Researcher: The target is a pyridoxamine 5'-phosphate oxidase family protein from Nitrososphaerota: MKGSNKQVKFTKKEVSFLIENEVCRVATSHNDIPHIVPVNYIHENDFLYFATDYNTKKYKNLEKNKRIAVIIDVYNSSLNNKAVVIQGTADLVETGEEFKRLYKIFERKFEWVRNDPWRGGEAPFVKVQSGNKVSWGLEDS

The starting minibinder is: MIRRNRRFIAAVNDDKEVYVYDEDGRLVAFLEQYGKGGRPMIEFFSPPEDYPEIRELIREVLQ

Folding the sequences together gives this model.
């Protein structure tokens, strides 16, 4: 059986939460060794995107294993615990029109991108296709 | 390894991943790699006016 990464649609409340936040934690693995780090991300049309670099551990893991897990959460004492958790697959966006489009979004949104710009082929974006998701604390029916 | 100043704490692990926190414990920057072709990619979760101070602390913790 192939990996069952069904395309999922986020609810309206989940989309609002994903748009309100800009940091997620991404988990990747190779040879049963997991790795987890924070990244800035964007949400667009039920995909998540983040930037990475060709020499990072998460990139090297994703070269060997496209499976990825992502969490976005807000912890603000016992009253405001919100999260979206995603399991899915990752694709690379390295050059071309999709790279240029994503770069403009990241450049507009994140000052650190504007402070140290790059071009296609220098560092990739990762496109996360959600296969499973769960959320809580969003008052979604 | 840890380096700190009045406002921030930077920690680096054996994989050369650097985490920077403010005095309230909030993550304000992350560097997964330093010196890639002489061009490190630092992700900031902080206001831009803090970037120079945070960059310096990252440089210090990586020495």
């Amino acid at each position: 059986m192939k990996g069952s990464n069904k395309q999922v649609k986020f609810t309206k409340k989940e989309v609002s939460f994903l748009i309100e936040n800009e940091v997620c934690r991404v988990a990747t693995s190779h040879n049963d060794i997991p790795h987890i780090v924070p990244v800035n991300y964007i949400h667009e049309n039920d995909f998540l995107y983040f930037a990475t670099d060709y020499n990072t551990k998460k990139y090297k893991n994703l070269e060997k294993n496209k499976r990825i897990a992502v969490i976005i959460d807000v912890y603000n004492s016992s009253l405001n615990n919100k999260a979206v958790v995603i399991q899915g697959t990752a694709d690379l966006v390295e050059t071309g029109e999709e790279f240029k489009r994503l770069y403009k979004i990241f450049e507009r949104k994140f000052e650190w991108v504007r402070n140290d710009p790059w071009r296609g082929g220098e560092a990739p974006f990762v496109k996360v296709q959600s296969g499973n998701k769960v959320s809580w604390g969003l008052e979604d029916s | 390894m840890i380096r700190r100043n009045r406002r921030f704490i930077a920690a680096v692990n054996d994989d050369k991943e650097v985490y920077v926190y403010d005095e309230d414990g909030r993550l304000v920057a992350f560097l997964e790699q330093y010196g890639k072709g002489g061009r490190p990619m630092i992700e900031f979760f902080s206001p831009p006016e803090d970037y120079p101070e945070i960059r310096e602390l990252i440089r210090e913790v990586l020495q």

Modeller: All structures and outcomes here are computed predictions, untested by experiment.

Researcher: The first candidate has alanine in place of Lys36, which grazes target Asp53, Glu122 and Ala123, and aspartate in place of Phe44, which rests on target Trp112. Would the complex be more or less stable?

Modeller: Less stable in the prediction, with no reliable placement of the binder. Trading a ring for a charge beside that tryptophan may be costly, but the two edits cannot be separated.

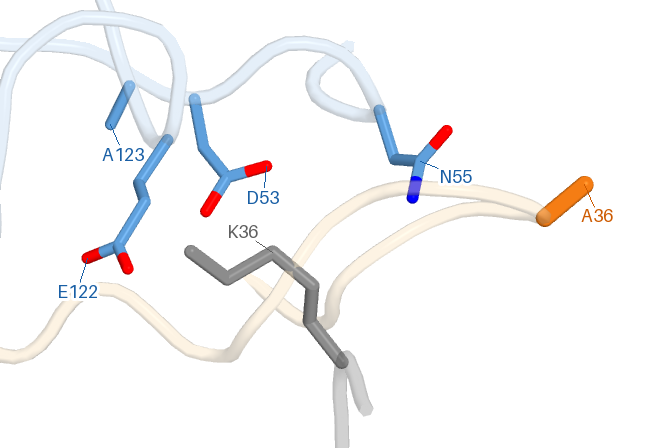
Alanine (orange) in place of binder Lys36 (gray), laid onto the earlier pose, with target Asp53, Asn55, Glu122 and Ala123 (blue). These views use one predicted model apiece and draw its polar contacts as dashes; the discussion ignores those that don't recur across predictions.

Researcher: Next come aspartate in place of Glu32, which touches target Thr56 and pairs with Lys58, and glutamine in place of Glu43, which meets target Val39, Trp112 and the Asn40 backbone. What should they do to binding?

Modeller: They are predicted to strengthen it, and both enter the parent sequence, the best design so far. Their contacts persist, binder Gln33 and Gly35 reach target Asp53, and binder Arg55 hydrogen-bonds to target Asn115. A neutral amide may suit hydrophobic neighbours better than a carboxylate, though neither edit is tested alone.

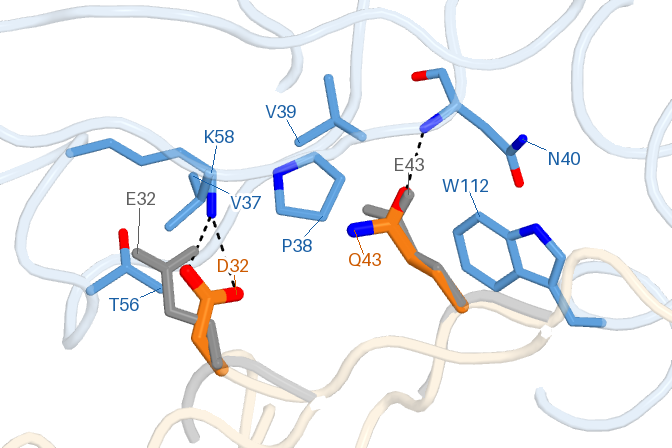
Glutamine in place of binder Glu43 and aspartate in place of Glu32, with target Val39, Asn40, Thr56, Lys58 and Trp112.

Researcher: Binder Gln33 lies against target Thr52 and Asp53. Does a candidate with phenylalanine in its place bind less well than the parent sequence?

Modeller: No, about as well by prediction, so glutamine stays. The ring adds target Trp112, Trp118 and Ala123, but losses elsewhere, including binder Phe44 against that same Trp112, may offset this.

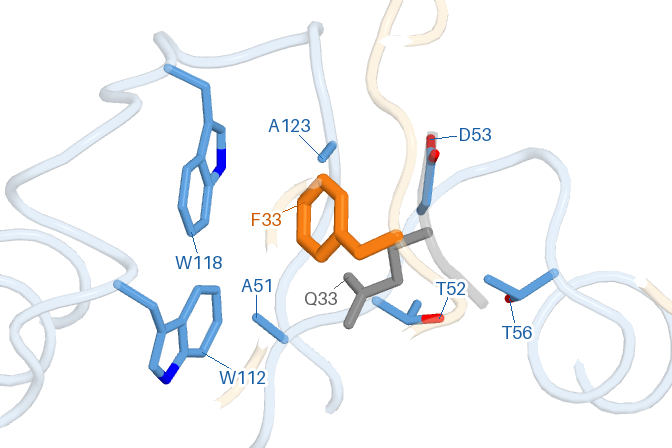
Phenylalanine in place of binder Gln33, with target Thr52, Asp53, Trp112, Trp118 and Ala123.

Researcher: Take glutamine in place of Leu27, which touches target Pro38, and tryptophan in place of Tyr51, which lies along target Glu111, Trp112 and Asn115. Does the binder attach better?

Modeller: No, it is predicted to attach less well. Glutamine adds a hydrogen bond to target Arg25, while tryptophan keeps the packing but loses tyrosine's hydrogen bond to the target Trp112 backbone. That loss may matter, though either edit could be responsible.

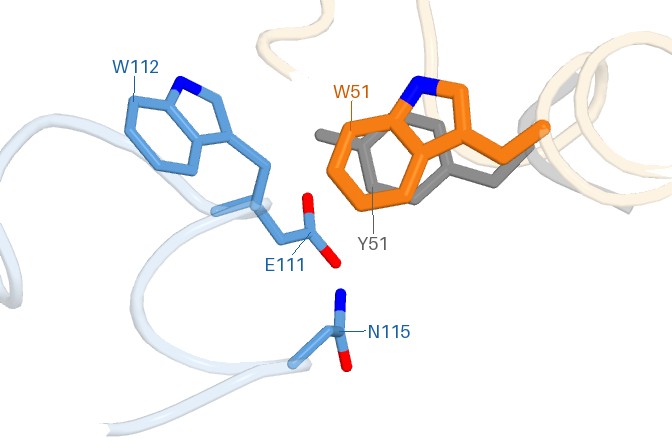
Tryptophan in place of binder Tyr51, with target Glu111, Trp112 and Asn115.

Researcher: Binder Gln43 contacts target Val39 and Trp112 and hydrogen-bonds to the Asn40 backbone. With threonine in its place, is the complex more or less stable?

Modeller: Less stable, as modelled. Threonine touches target Asn40 and Trp112 but loses Val39 and the hydrogen bond, probably because it is too short.

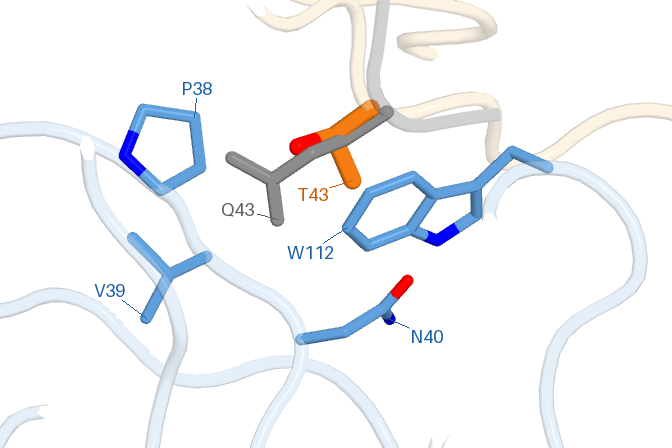
Threonine in place of binder Gln43, with target Val39, Asn40 and Trp112.

Researcher: What do you expect from isoleucine in place of Phe45, which covers target Val23 and Asn40, plus lysine in place of Tyr51, on the target helix around Trp112?

Modeller: Much weaker predicted binding, with no dependable pose. Removing both rings probably strips away important packing, but the share of each is unknown.

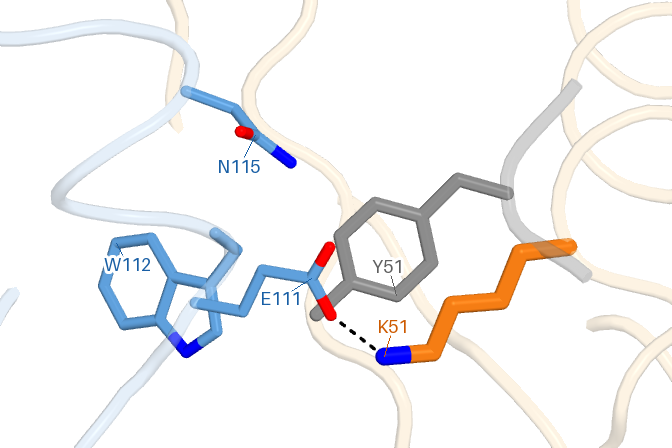
Lysine in place of binder Tyr51, with target Glu111, Trp112 and Asn115.

Researcher: Consider arginine in place of Lys36, now skimming target Pro117 and Trp118, and tryptophan in place of Phe44, against target Trp112. Does this candidate bind less well?

Modeller: Yes, less well in the prediction. Arginine finds no lasting partner, tryptophan only brushes target Asn40 and Trp112, and binder Tyr51 loses its hydrogen bond. The larger ring may fit poorly, though its effect is not isolated.

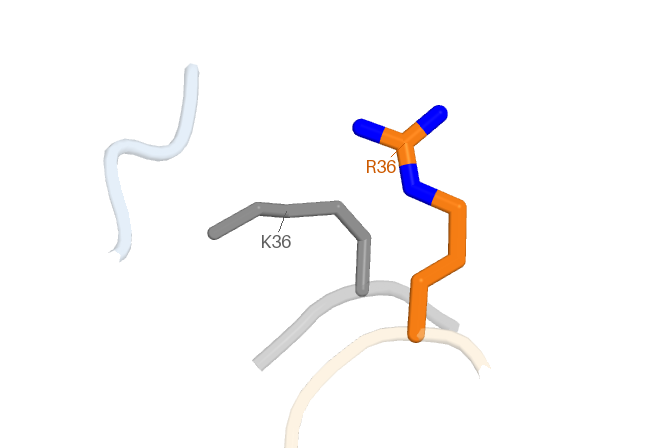
Arginine in place of binder Lys36, with the old binder laid onto the new pose and no target residue near enough to draw.

Researcher: Binder Phe30 sits on target strand residues Val37 and Pro38. Does tyrosine in its place improve attachment?

Modeller: No, predicted attachment is far worse. The ring keeps both partners, but contacts elsewhere with target Asp53 and Asn115 disappear. Accommodating a hydroxyl at this hydrophobic patch may shift the binder.

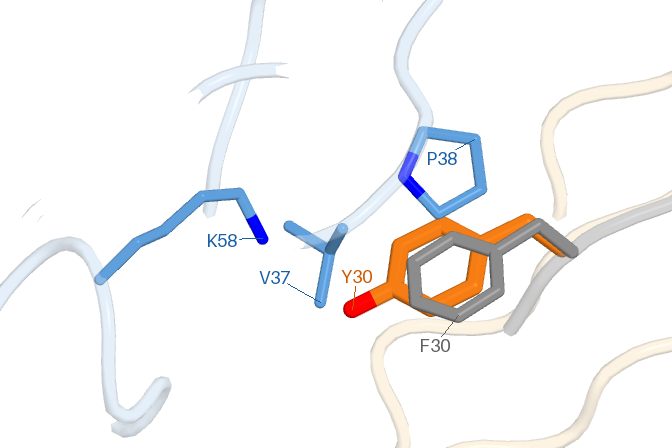
Tyrosine in place of binder Phe30, with target Val37, Pro38 and Lys58.

Researcher: Suppose tyrosine in place of Phe30 comes with phenylalanine in place of Tyr19, another neighbour of target Pro38. Is the complex more or less stable than with the parent sequence?

Modeller: Less stable by prediction, though the drop is smaller than with tyrosine alone. Binder Phe19 adds target Val37, and binder Tyr30 hydrogen-bonds to target Lys58. Giving the hydroxyl a partner may repay part of its cost.

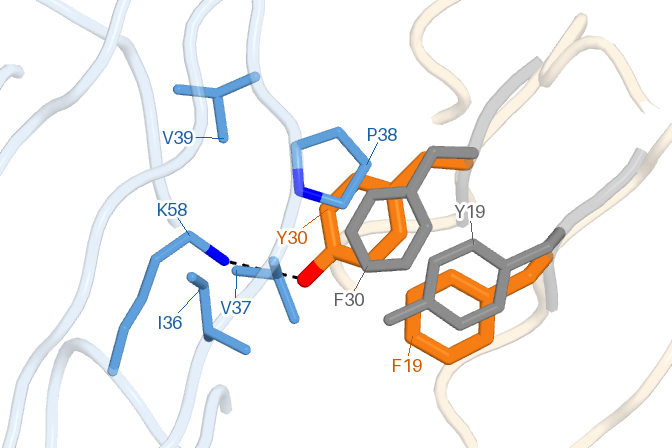
Tyrosine in place of binder Phe30 and phenylalanine in place of Tyr19, with target Val37, Pro38 and Lys58.

Researcher: Binder Arg39 forms a salt bridge with target Asp116. What would serine in its place do to binding?

Modeller: It is expected to weaken it. Serine makes no sustained contact, and other links to target Asp53 and Asn115 go too. The acidic target loop seems to favor a long, positive partner.

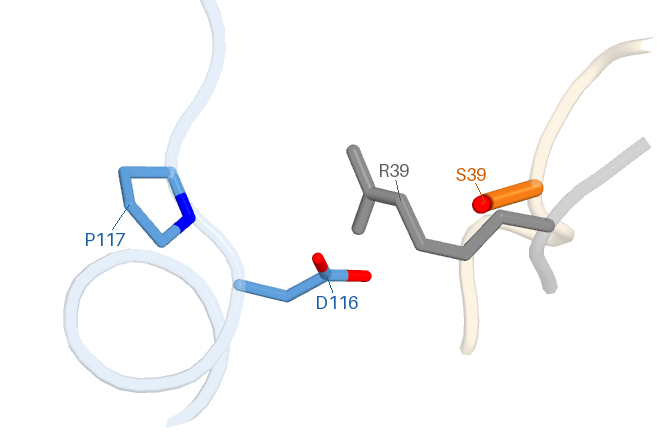
Serine in place of binder Arg39, with target Asp116 and Pro117.

Researcher: Arg55, on the binder's helix, hydrogen-bonds to target Asn115. Does a candidate with methionine in its place bind less well?

Modeller: Yes, modelled binding is weaker. Methionine does not settle against the target, plausibly because it cannot donate that hydrogen bond.

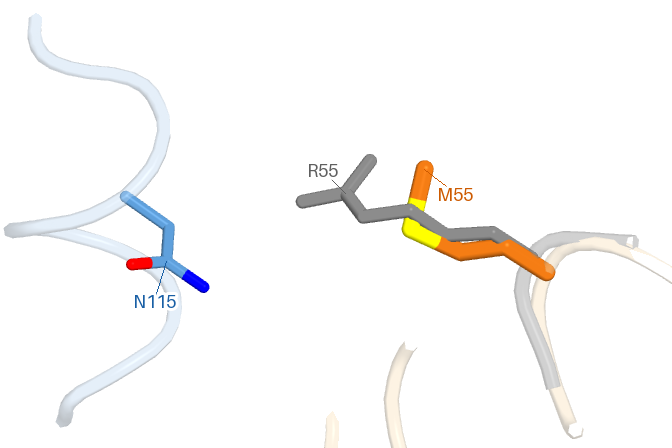
Methionine in place of binder Arg55, with target Asn115.

Researcher: Met41, in a binder loop, leans on target Trp118. With arginine in its place, does the binder attach better?

Modeller: Yes, it is predicted to attach better, and the edit joins the parent sequence. Arginine forms a salt bridge with target Asp53, lies against Trp112, Asp116 and Trp118, and hydrogen-bonds to the Asp116 backbone. Its long stem and charged tip appear to suit this aromatic, acidic site.

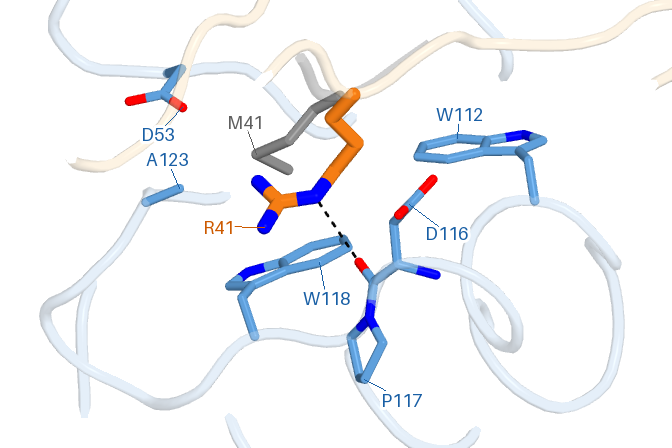
Arginine in place of binder Met41, with target Asp53, Trp112, Asp116 and Trp118.

Researcher: With glycine in place of Gln33, which still touches target Thr52 and Asp53, would the complex be more or less stable?

Modeller: More stable, as computed, so glycine is carried forward. It only grazes target Asn55 and Thr56, but the backbones of binder Lys36 and Arg41 gain hydrogen bonds to target Asn55 and Asp53 respectively, while earlier bonds to Asn55 go. Glycine's flexibility may let the loop settle more comfortably.

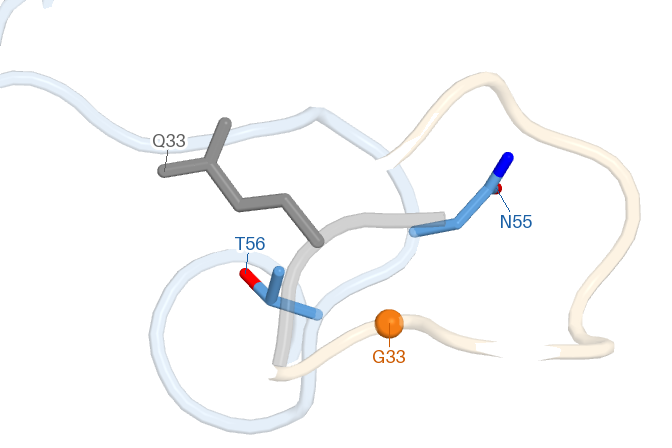
Glycine in place of binder Gln33, the old binder laid onto the new pose, with target Asn55 and Thr56.

Researcher: Binder Arg41 now has a salt bridge to target Asp116 and also engages Asp53, Pro117 and Trp118. What should isoleucine in its place do?

Modeller: Weaken predicted binding greatly. Isoleucine merely rests against target Asp53. A short, branched hydrocarbon presumably lacks both the reach and the charge for this site.

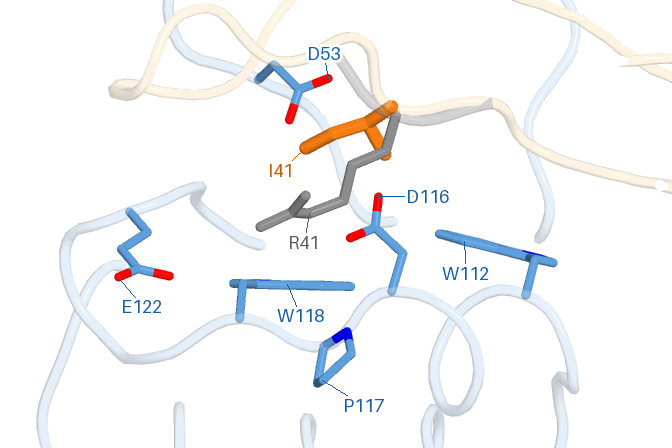
Isoleucine in place of binder Arg41, with target Asp53, Asp116, Pro117 and Trp118.

Researcher: Does phenylalanine in place of Tyr19, beside target Pro38, make the binder hold less well when it is the only edit?

Modeller: No, predicted binding is about the same, and tyrosine stays. The ring still meets that proline, suggesting the hydroxyl contributes little.

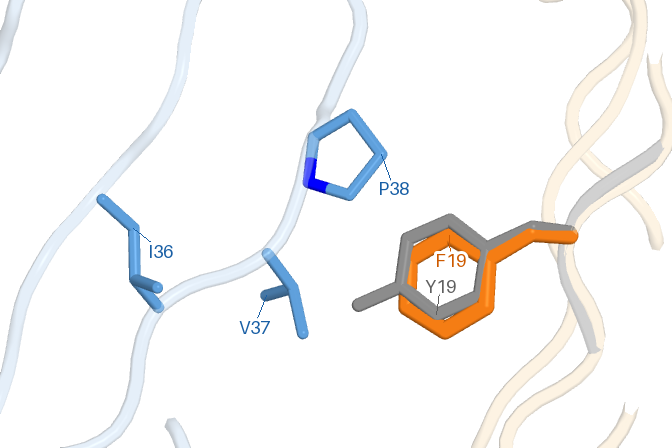
Phenylalanine in place of binder Tyr19, with target Ile36, Val37 and Pro38.

Researcher: Binder Leu27 also touches target Pro38. Is attachment better with tryptophan in its place?

Modeller: No, it is predicted to be worse. Tryptophan adds target Arg25, but binder Lys36 and Arg41 lose their backbone bonds to target Asn55 and Asp53. The extra bulk may nudge the binder out of position.

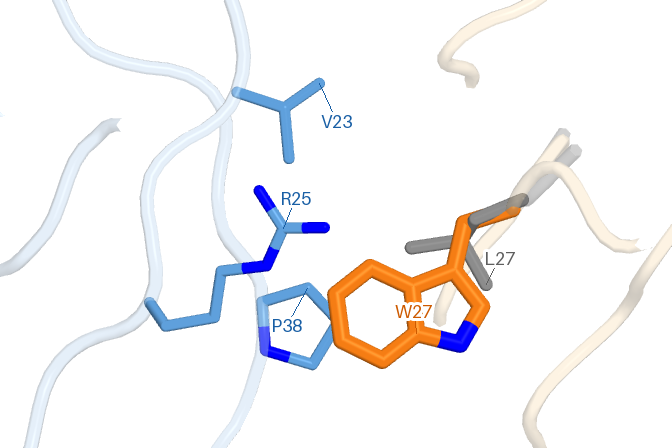
Tryptophan in place of binder Leu27, with target Val23, Arg25 and Pro38.

Researcher: Binder Gly37 just reaches target Asn55. Would arginine in its place make the complex more or less stable?

Modeller: About equally stable in the prediction, so glycine remains. Arginine finds no consistent partner, which may be why its charge brings nothing. The same two backbone bonds vanish here, so their loss alone need not hurt.

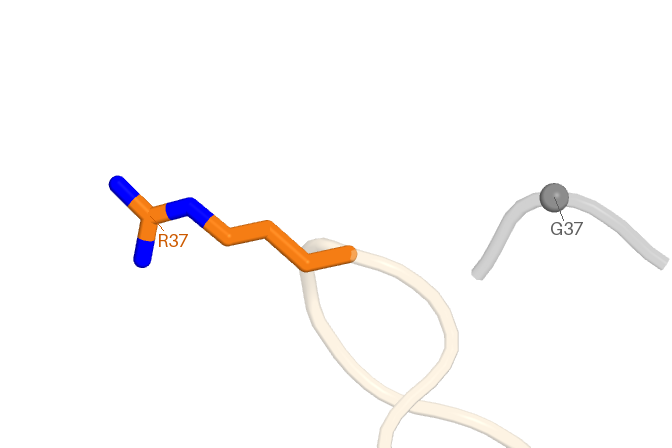
Arginine in place of binder Gly37, with the old binder laid onto the new pose and no target residue near enough to draw.

Researcher: What would histidine in place of Phe30, over target Val37 and Pro38, do to binding?

Modeller: The prediction is that it weakens it. The contacts are unchanged and do not explain this, though a more polar ring may suit the hydrophobic patch less well.

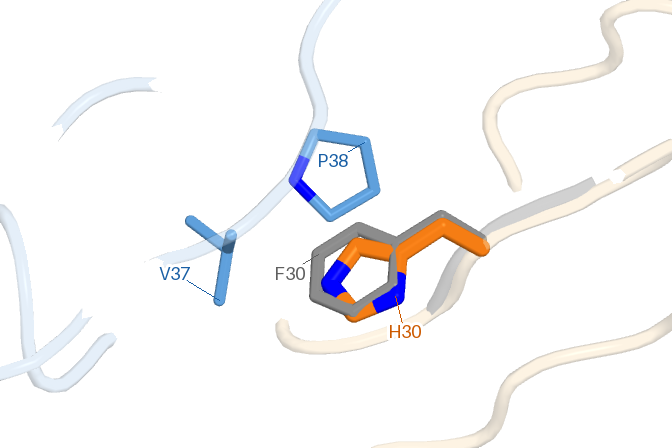
Histidine in place of binder Phe30, with target Val37 and Pro38.

Researcher: Which design comes out best overall?

Modeller: The one carrying aspartate in place of Glu32, glycine in place of Gln33, arginine in place of Met41 and glutamine in place of Glu43. It is predicted to bind far better than the start, with a confidently modelled interface: MIRRNRRFIAAVNDDKEVYVYDEDGRLVAFLDGYGKGGRPRIQFFSPPEDYPEIRELIREVLQ

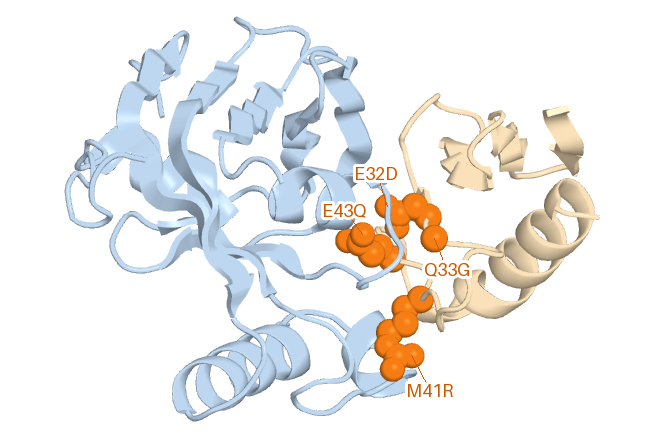
The final complex, with the target pale blue, the binder pale orange and side chains that differ from the start as orange spheres.

Researcher: What does this target want from a binder?

Modeller: The predictions favor arginines at binder positions 39 and 41, facing target Asp116, with Arg41 also lying against target Trp118. They favor a long amide at binder position 43 to reach the target Asn40 backbone, and a flexible glycine at binder position 33. Binder Asp15 and Asp32 pair with target Lys57 and Lys58, though no candidate removes those charges.

Around target Val37 and Pro38, they favor binder Phe30, Leu27 and either tyrosine or phenylalanine at 19. Binder Phe44 and Tyr51 cover target Trp112, and binder Phe45 covers target Val23, but the case for keeping these rings rests on paired edits.

They argue against polar rings at binder position 30, tryptophan at 27, short side chains at 39, 41 or 43, and methionine at 55. Adding bulk or charge without a suitable partner brings no predicted gain.